Interviewer: What is the target, and where does the binder sit?

Designer: It is the abasic site processing protein from Culicoidibacter larvae. A 63-residue minibinder is modelled against one of its strands and a neighbouring short helix. Every structure and outcome here reflects how a prediction model sees the interface, and none is a laboratory measurement.

Interviewer: The target's sequence is: MAMCGRYESIGYSTAMDLLDNDPDEIAKLKYSDKSETYEVFPTNSGIIQTDTGYSVMQWGIPKWDKKGHIINGRQETLLEKPFYRKDFTEHRCVILASAFYEWTDSTGRKEKNIITENNQDIIKFAGLYKITDGIPHYVKITQQATPAFEVVHDRLPLMLDDDQISDYLAGADLEQWTKPKMDVQLSWQPVIK

The binder starts as: MSNISPEELRELLEEVFKELAAEAGQDPDTARPKITAIARRNPDTGELEAKYKMRLLTPEELQ

Co-folded model of the target and the binder:
Amino acid sequence: MAMCGRYESIGYSTAMDLLDNDPDEIAKLKYSDKSETYEVFPTNSGIIQTDTGYSVMQWGIPKWDKKGHIINGRQETLLEKPFYRKDFTEHRCVILASAFYEWTDSTGRKEKNIITENNQDIIKFAGLYKITDGIPHYVKITQQATPAFEVVHDRLPLMLDDDQISDYLAGADLEQWTKPKMDVQLSWQPVIK
Amino acid sequence: MSNISPEELRELLEEVFKELAAEAGQDPDTARPKITAIARRNPDTGELEAKYKMRLLTPEELQ
């Protein structure tokens, strides 16, 4: 059962455009001839927006003991945890996705669902990043699920509207971004194999 | 006055799905739904409410 641990990349042509066709950045991504998008797993790289533009970063901050990665930060505790407080001020980022995944566990049946934001081709996840040994790593910020989504899972990634991105990336108004977004409109369906 | 738990809501959505499949003449074991959920605040009570819409995936989508 994944807990906000899987998403679908944006389309290849859009990715190339945002990255200015930079072959070194593109080589970090997992696009193939088979599909316009690919499924992004923890430790894979994603396309990230910061206040200086678009780049590629690795999903998951290595733990201090090097045994695994931290892939999400909980909205409710970002300001309380020293691990996140500075980066939430200085290293905000936006992760670009076309969809994300969650699993439902109905009576005796577990299903993978693909989830999209209504009327949005690209989902903008709020995140933060750290630079470890010269390599940028990011986490997605999660919030409590809206009541409409609790039937699927009790957590949601924090999603930004387009008009929120500049203020979010500028790093001001920390308190605004610790409140859950309640007006998110989502659709989901089982992944067909 | 009690609210529906997430478990009870899942069961209700499953029943709606089965009714849609039957109305469409489709086998519920192979049909699949697309669910759209909207959360909005009730202007009379101030409470957050969920509304759901459901349709069946087309044969093309199931491929």

The first candidate is I35V, in the binder's first strand. What happens?

Designer: Predicted binding is essentially unchanged, so isoleucine stays. Either residue forms a backbone hydrogen bond with the target's W188 and rests against it. Valine also suits a strand, and the carbon it lacks seems dispensable.

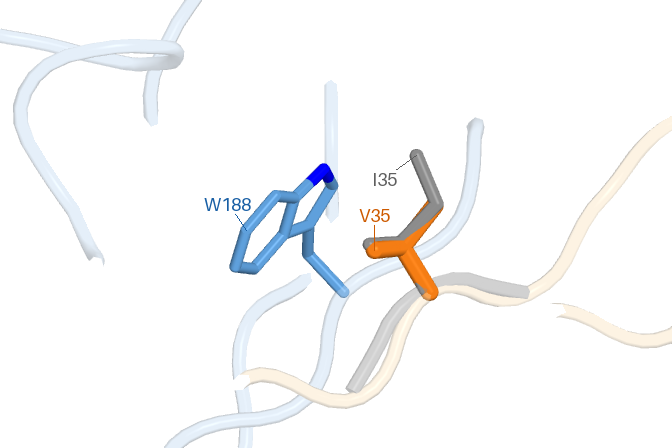
Binder substitution I35V beside target W188, with the old side chain gray, the new one orange and the target blue. Each close-up shows one of several predicted models, with close polar atoms joined by dashes; the text follows the consensus of the predictions, so the two can differ.

Interviewer: And A37T, along the same strand?

Designer: By the model, that is far less likely to bind. Alanine pairs its backbone with the target's L186 and lies against W188. With threonine the binder cannot be placed reliably, so there are no contacts to explain the loss. Branching close to the backbone may fit poorly here.

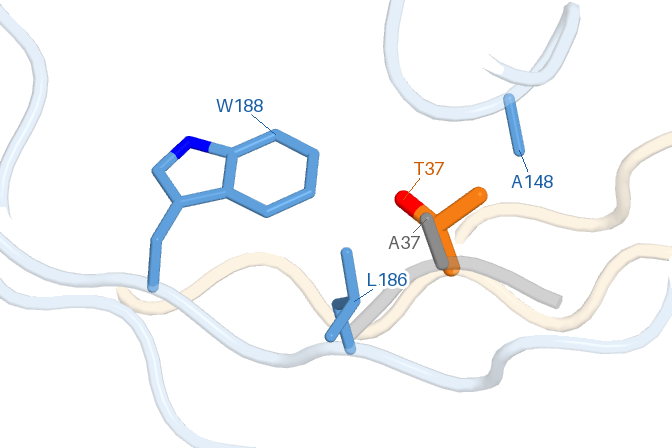
A37T laid onto the earlier design's pose, with target A148, L186 and W188.

Interviewer: What about L13Y, in the first helix?

Designer: Predicted binding is weaker. Leucine touches the target's V151. Tyrosine keeps that contact, reaches W188 and hydrogen bonds to the backbone of A148, while binder R32 meets target I192. These added contacts don't account for the decline, and leucine remains.

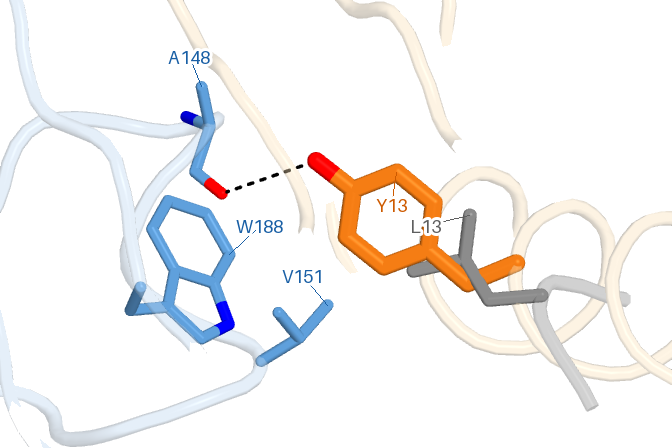
L13Y with target A148, V151 and W188.

Interviewer: How does E14A, next door, fare?

Designer: It gives stronger predicted binding and becomes the best design so far. Glutamate has no consistent contact with the target, whereas alanine sits against T107 in a target loop and makes a backbone hydrogen bond with S106. Binder F17 also meets T107, and salt bridges link binder R10 to target D105 and binder D29 to target R109. A small, uncharged side chain probably lets the loop settle against the helix.

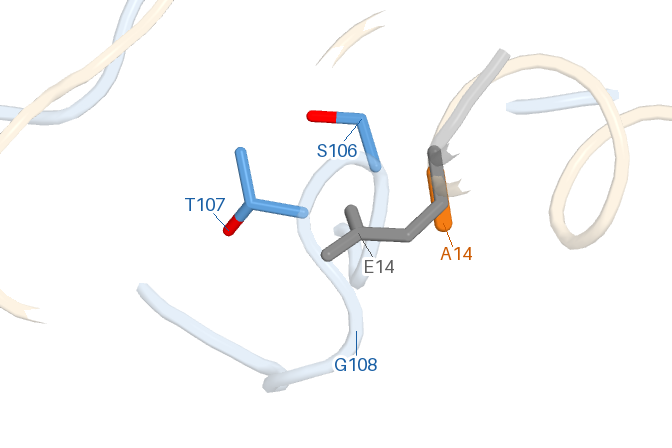
E14A with target S106, T107 and G108.

Interviewer: With A14 carried forward, what does E61L do?

Designer: The model rates it less likely to bind, so it is dropped. In the binder's tail, glutamate only grazes the target's I192, and leucine only grazes Q189. Elsewhere, binder L57 leaves target I192, L13 leaves target V151, and A14 loses its backbone bond. The cost may therefore be indirect, through a shift in how the binder sits.

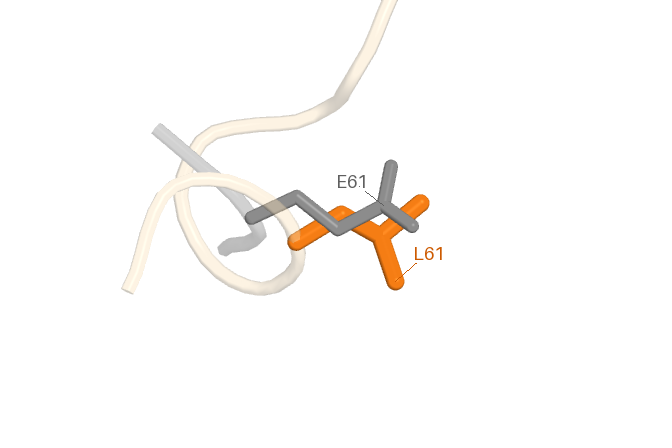
E61L, with no target residue near enough to be drawn.

Interviewer: What follows from P33Y, in the first strand?

Designer: Predicted binding is far weaker. Proline nestles against the target's T107 and P190, while tyrosine merely brushes W188, Q189 and P190. Binder A14 loses its hold on the target loop, and R10 its salt bridge. Proline's compact, rigid ring plausibly helps seat the binder against loop and strand together.

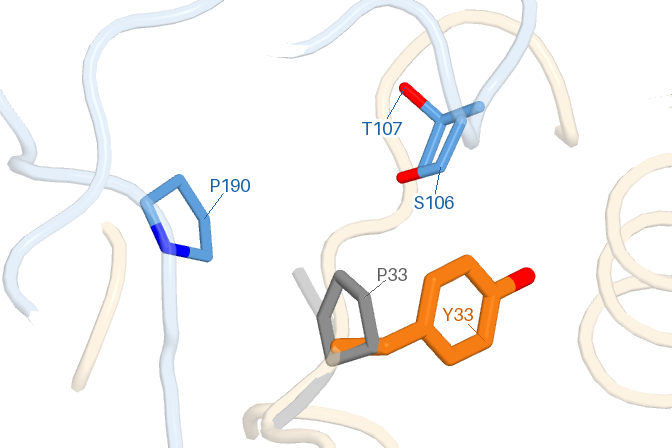
P33Y with target S106, T107 and P190.

Interviewer: And L48W, in the second strand?

Designer: It is about as likely to bind, by the model, and isn't kept. Leucine touches the target's M182, whereas tryptophan lies against T146, P147 and P180. Binder R40 gains a salt bridge to target D183, and binder A39 switches its backbone bond from target Q185 to V184. The larger ring seems to rearrange contacts without a net benefit.

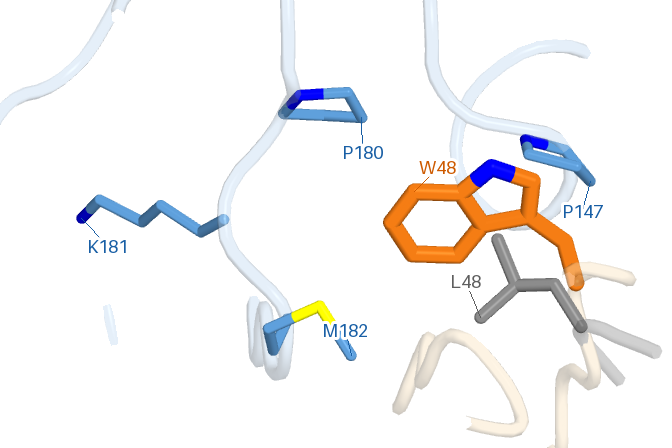
L48W with target P147, P180, K181 and M182.

Interviewer: Back in the helix, how does A14S compare?

Designer: Predicted binding holds level, and alanine stays. Serine still touches the target's T107, and a hydrogen bond to the backbone of G108 replaces the one to S106. That fits the idea that a small, uncharged residue is enough here.

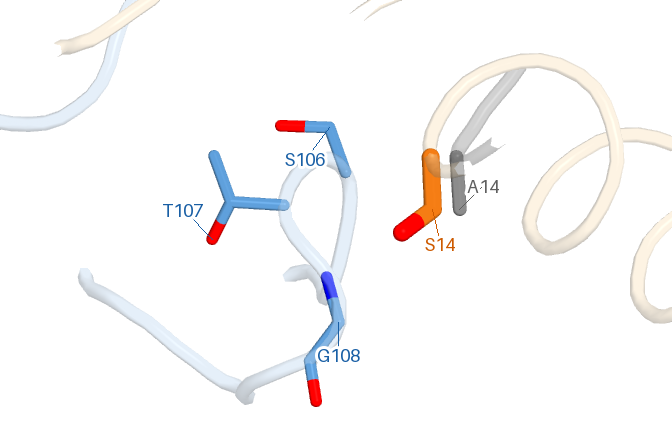
A14S with target S106, T107 and G108.

Interviewer: What does the substitution I35W bring?

Designer: No appreciable change in predicted binding, so it is set aside. Tryptophan keeps isoleucine's backbone bond and packing with the target's W188, though binder D29 loses its salt bridge. Since valine is tolerated too, backbone pairing probably matters more here than side-chain size.

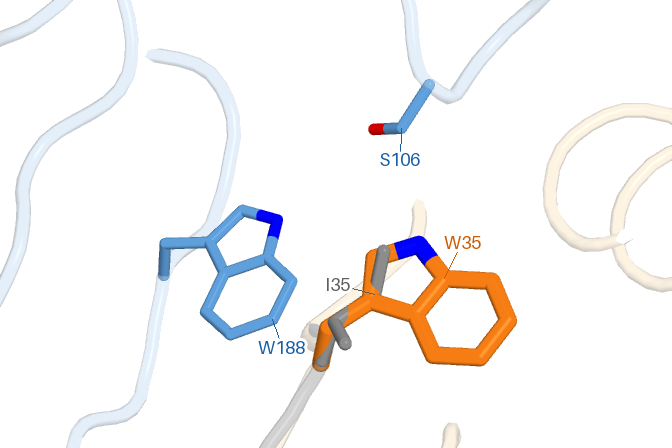
I35W with target S106 and W188.

Interviewer: How about P33M?

Designer: This candidate is less likely to bind, by the model. Methionine gives up proline's fit against the target's T107 and P190 for glancing contact with W188, Q189 and P190. The same contacts of binder R10 and A14 disappear as with tyrosine. The penalty is smaller, but a flexible chain apparently cannot replace proline either.

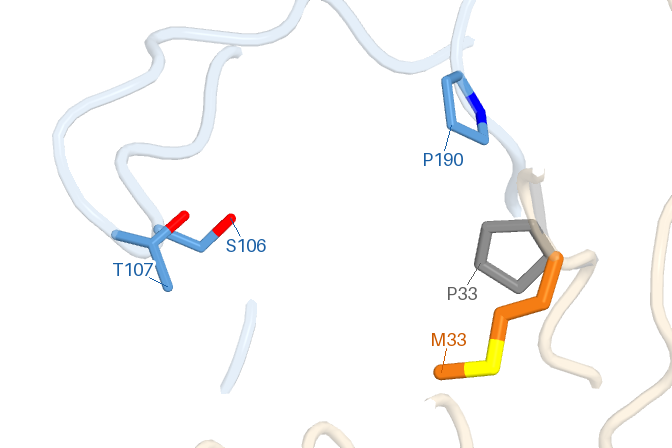
P33M with target S106, T107 and P190.

Interviewer: Where does A37F come out?

Designer: Weaker in predicted binding. Phenylalanine retains alanine's contacts with the target's L186 and W188 and also reaches A148, F149 and V184. However, binder A50 comes away from target A148, and binder A39 changes backbone partners. The ring may be crowding its neighbours. Taken with threonine, this suggests a space best suited to alanine.

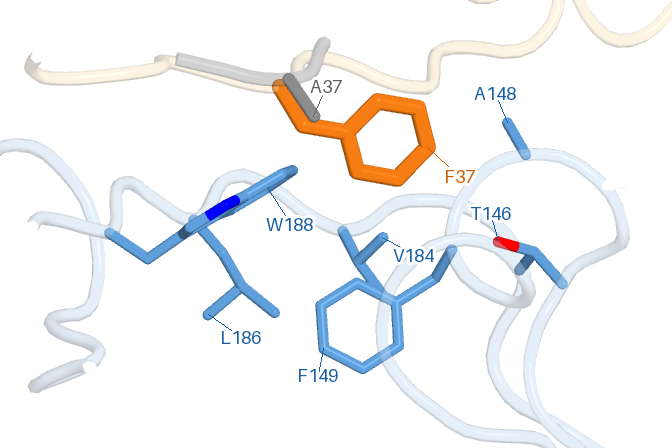
A37F with target T146, A148, F149, V184, L186 and W188.

Interviewer: And P6Q, early in the first helix?

Designer: The model sees little difference in binding, so proline remains. Both residues touch the target's E150, and glutamine adds a hydrogen bond to the backbone of V151. Binder R10 and R32 gain packing against the target loop, but A14 and F17 lose theirs, so the changes may cancel.

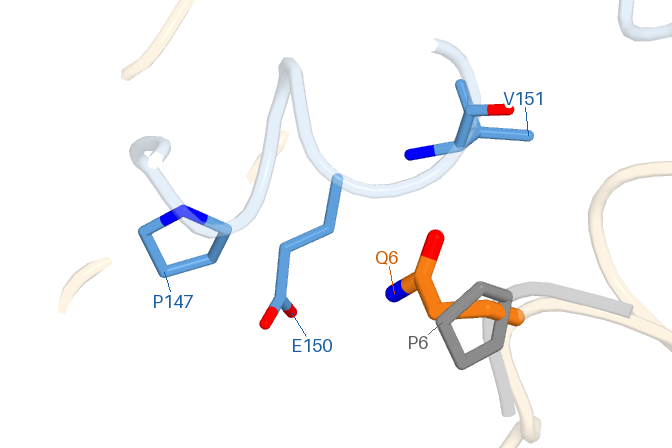
P6Q with target P147, E150 and V151.

Interviewer: What is the result for L13W?

Designer: Predicted binding is on a par with the best design so far, which keeps leucine. Tryptophan adds the target's W188 to the existing V151 contact, and binder Y52 also reaches V151. Against that, the binder loses A14's backbone bond and D29's salt bridge. Because this large ring is tolerated, bulk alone is unlikely to explain tyrosine's result.

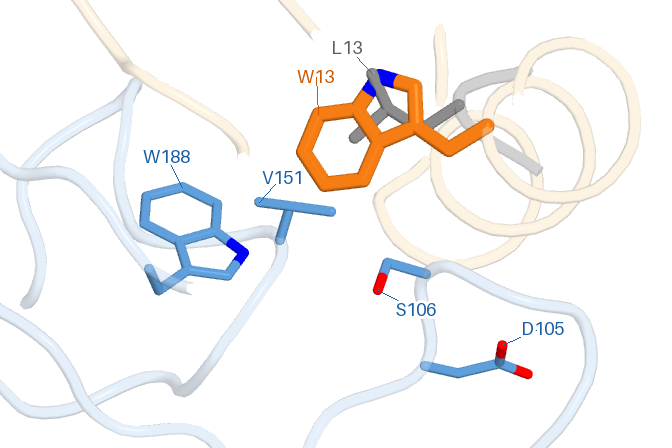
L13W with target D105, S106, V151 and W188.

Interviewer: What happens with L48E?

Designer: By the model it is more likely to bind, and it becomes the best design so far. In place of leucine's contact with the target's M182, glutamate lies along T146, P147 and A148, hydrogen bonding to T146 and the backbone of A148. This is the start of a target helix, where exposed backbone NH groups generally welcome a carboxylate. That could explain why tryptophan reaches the same area without benefit.

Elsewhere, binder R10 trades its salt bridge for a hydrogen bond to the backbone of target E150, and binder A37 meets target F149. The predicted gain comes despite binder L13 leaving target V151 and A14 losing its backbone bond.

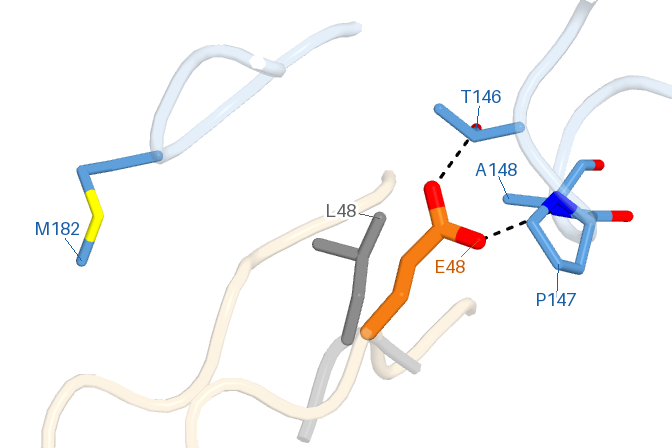
L48E with target T146, P147, A148 and M182.

Interviewer: With A14 and E48 in place, what does D29E do?

Designer: Predicted binding stays much the same, so aspartate is retained. In this binder loop, aspartate now only skims the target's R109, while the longer glutamate forms a salt bridge with it. Competition from water and the cost of ordering flexible side chains may offset that attraction.

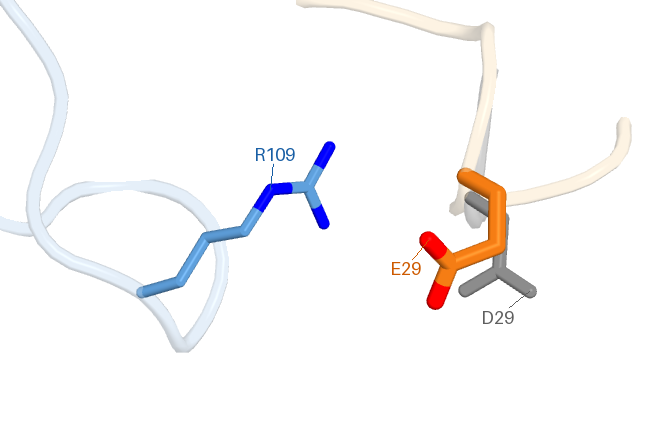
D29E with target R109.

Interviewer: Which design is best overall?

Designer: The one carrying E14A and L48E, whose predicted binding is far stronger than the starting design's and whose interface is modelled with confidence. Its sequence is: MSNISPEELRELLAEVFKELAAEAGQDPDTARPKITAIARRNPDTGEEEAKYKMRLLTPEELQ

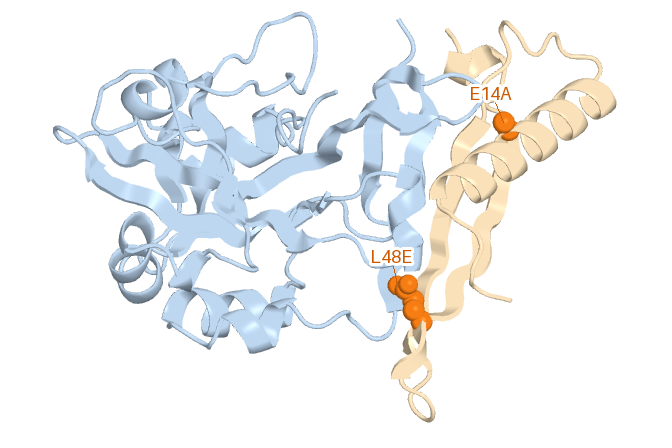
The whole final complex, with the target pale blue, the binder pale orange and the side chains changed by E14A and L48E as orange spheres.

Interviewer: So what does this target want from a binder?

Designer: The predictions favor a strand whose backbone pairs with the target's, joining binder positions 35, 37 and 39 to target W188, L186 and V184. Around it, binder L9 and R10 cover target V151, and binder Y52 links target A148 and W188. They also favor a small, uncharged residue at binder position 14, facing the target's T107 loop, and glutamate at 48 to accept hydrogen bonds where the target helix begins.

Proline at 33 and alanine at 37 are preferred, so avoid bulkier replacements there, along with tyrosine at 13 and leucine at 61. Position 35 accepts hydrophobic side chains of quite different sizes. Extra packing or a new salt bridge does not by itself mean stronger predicted binding, so judge each substitution by what happens across the whole interface.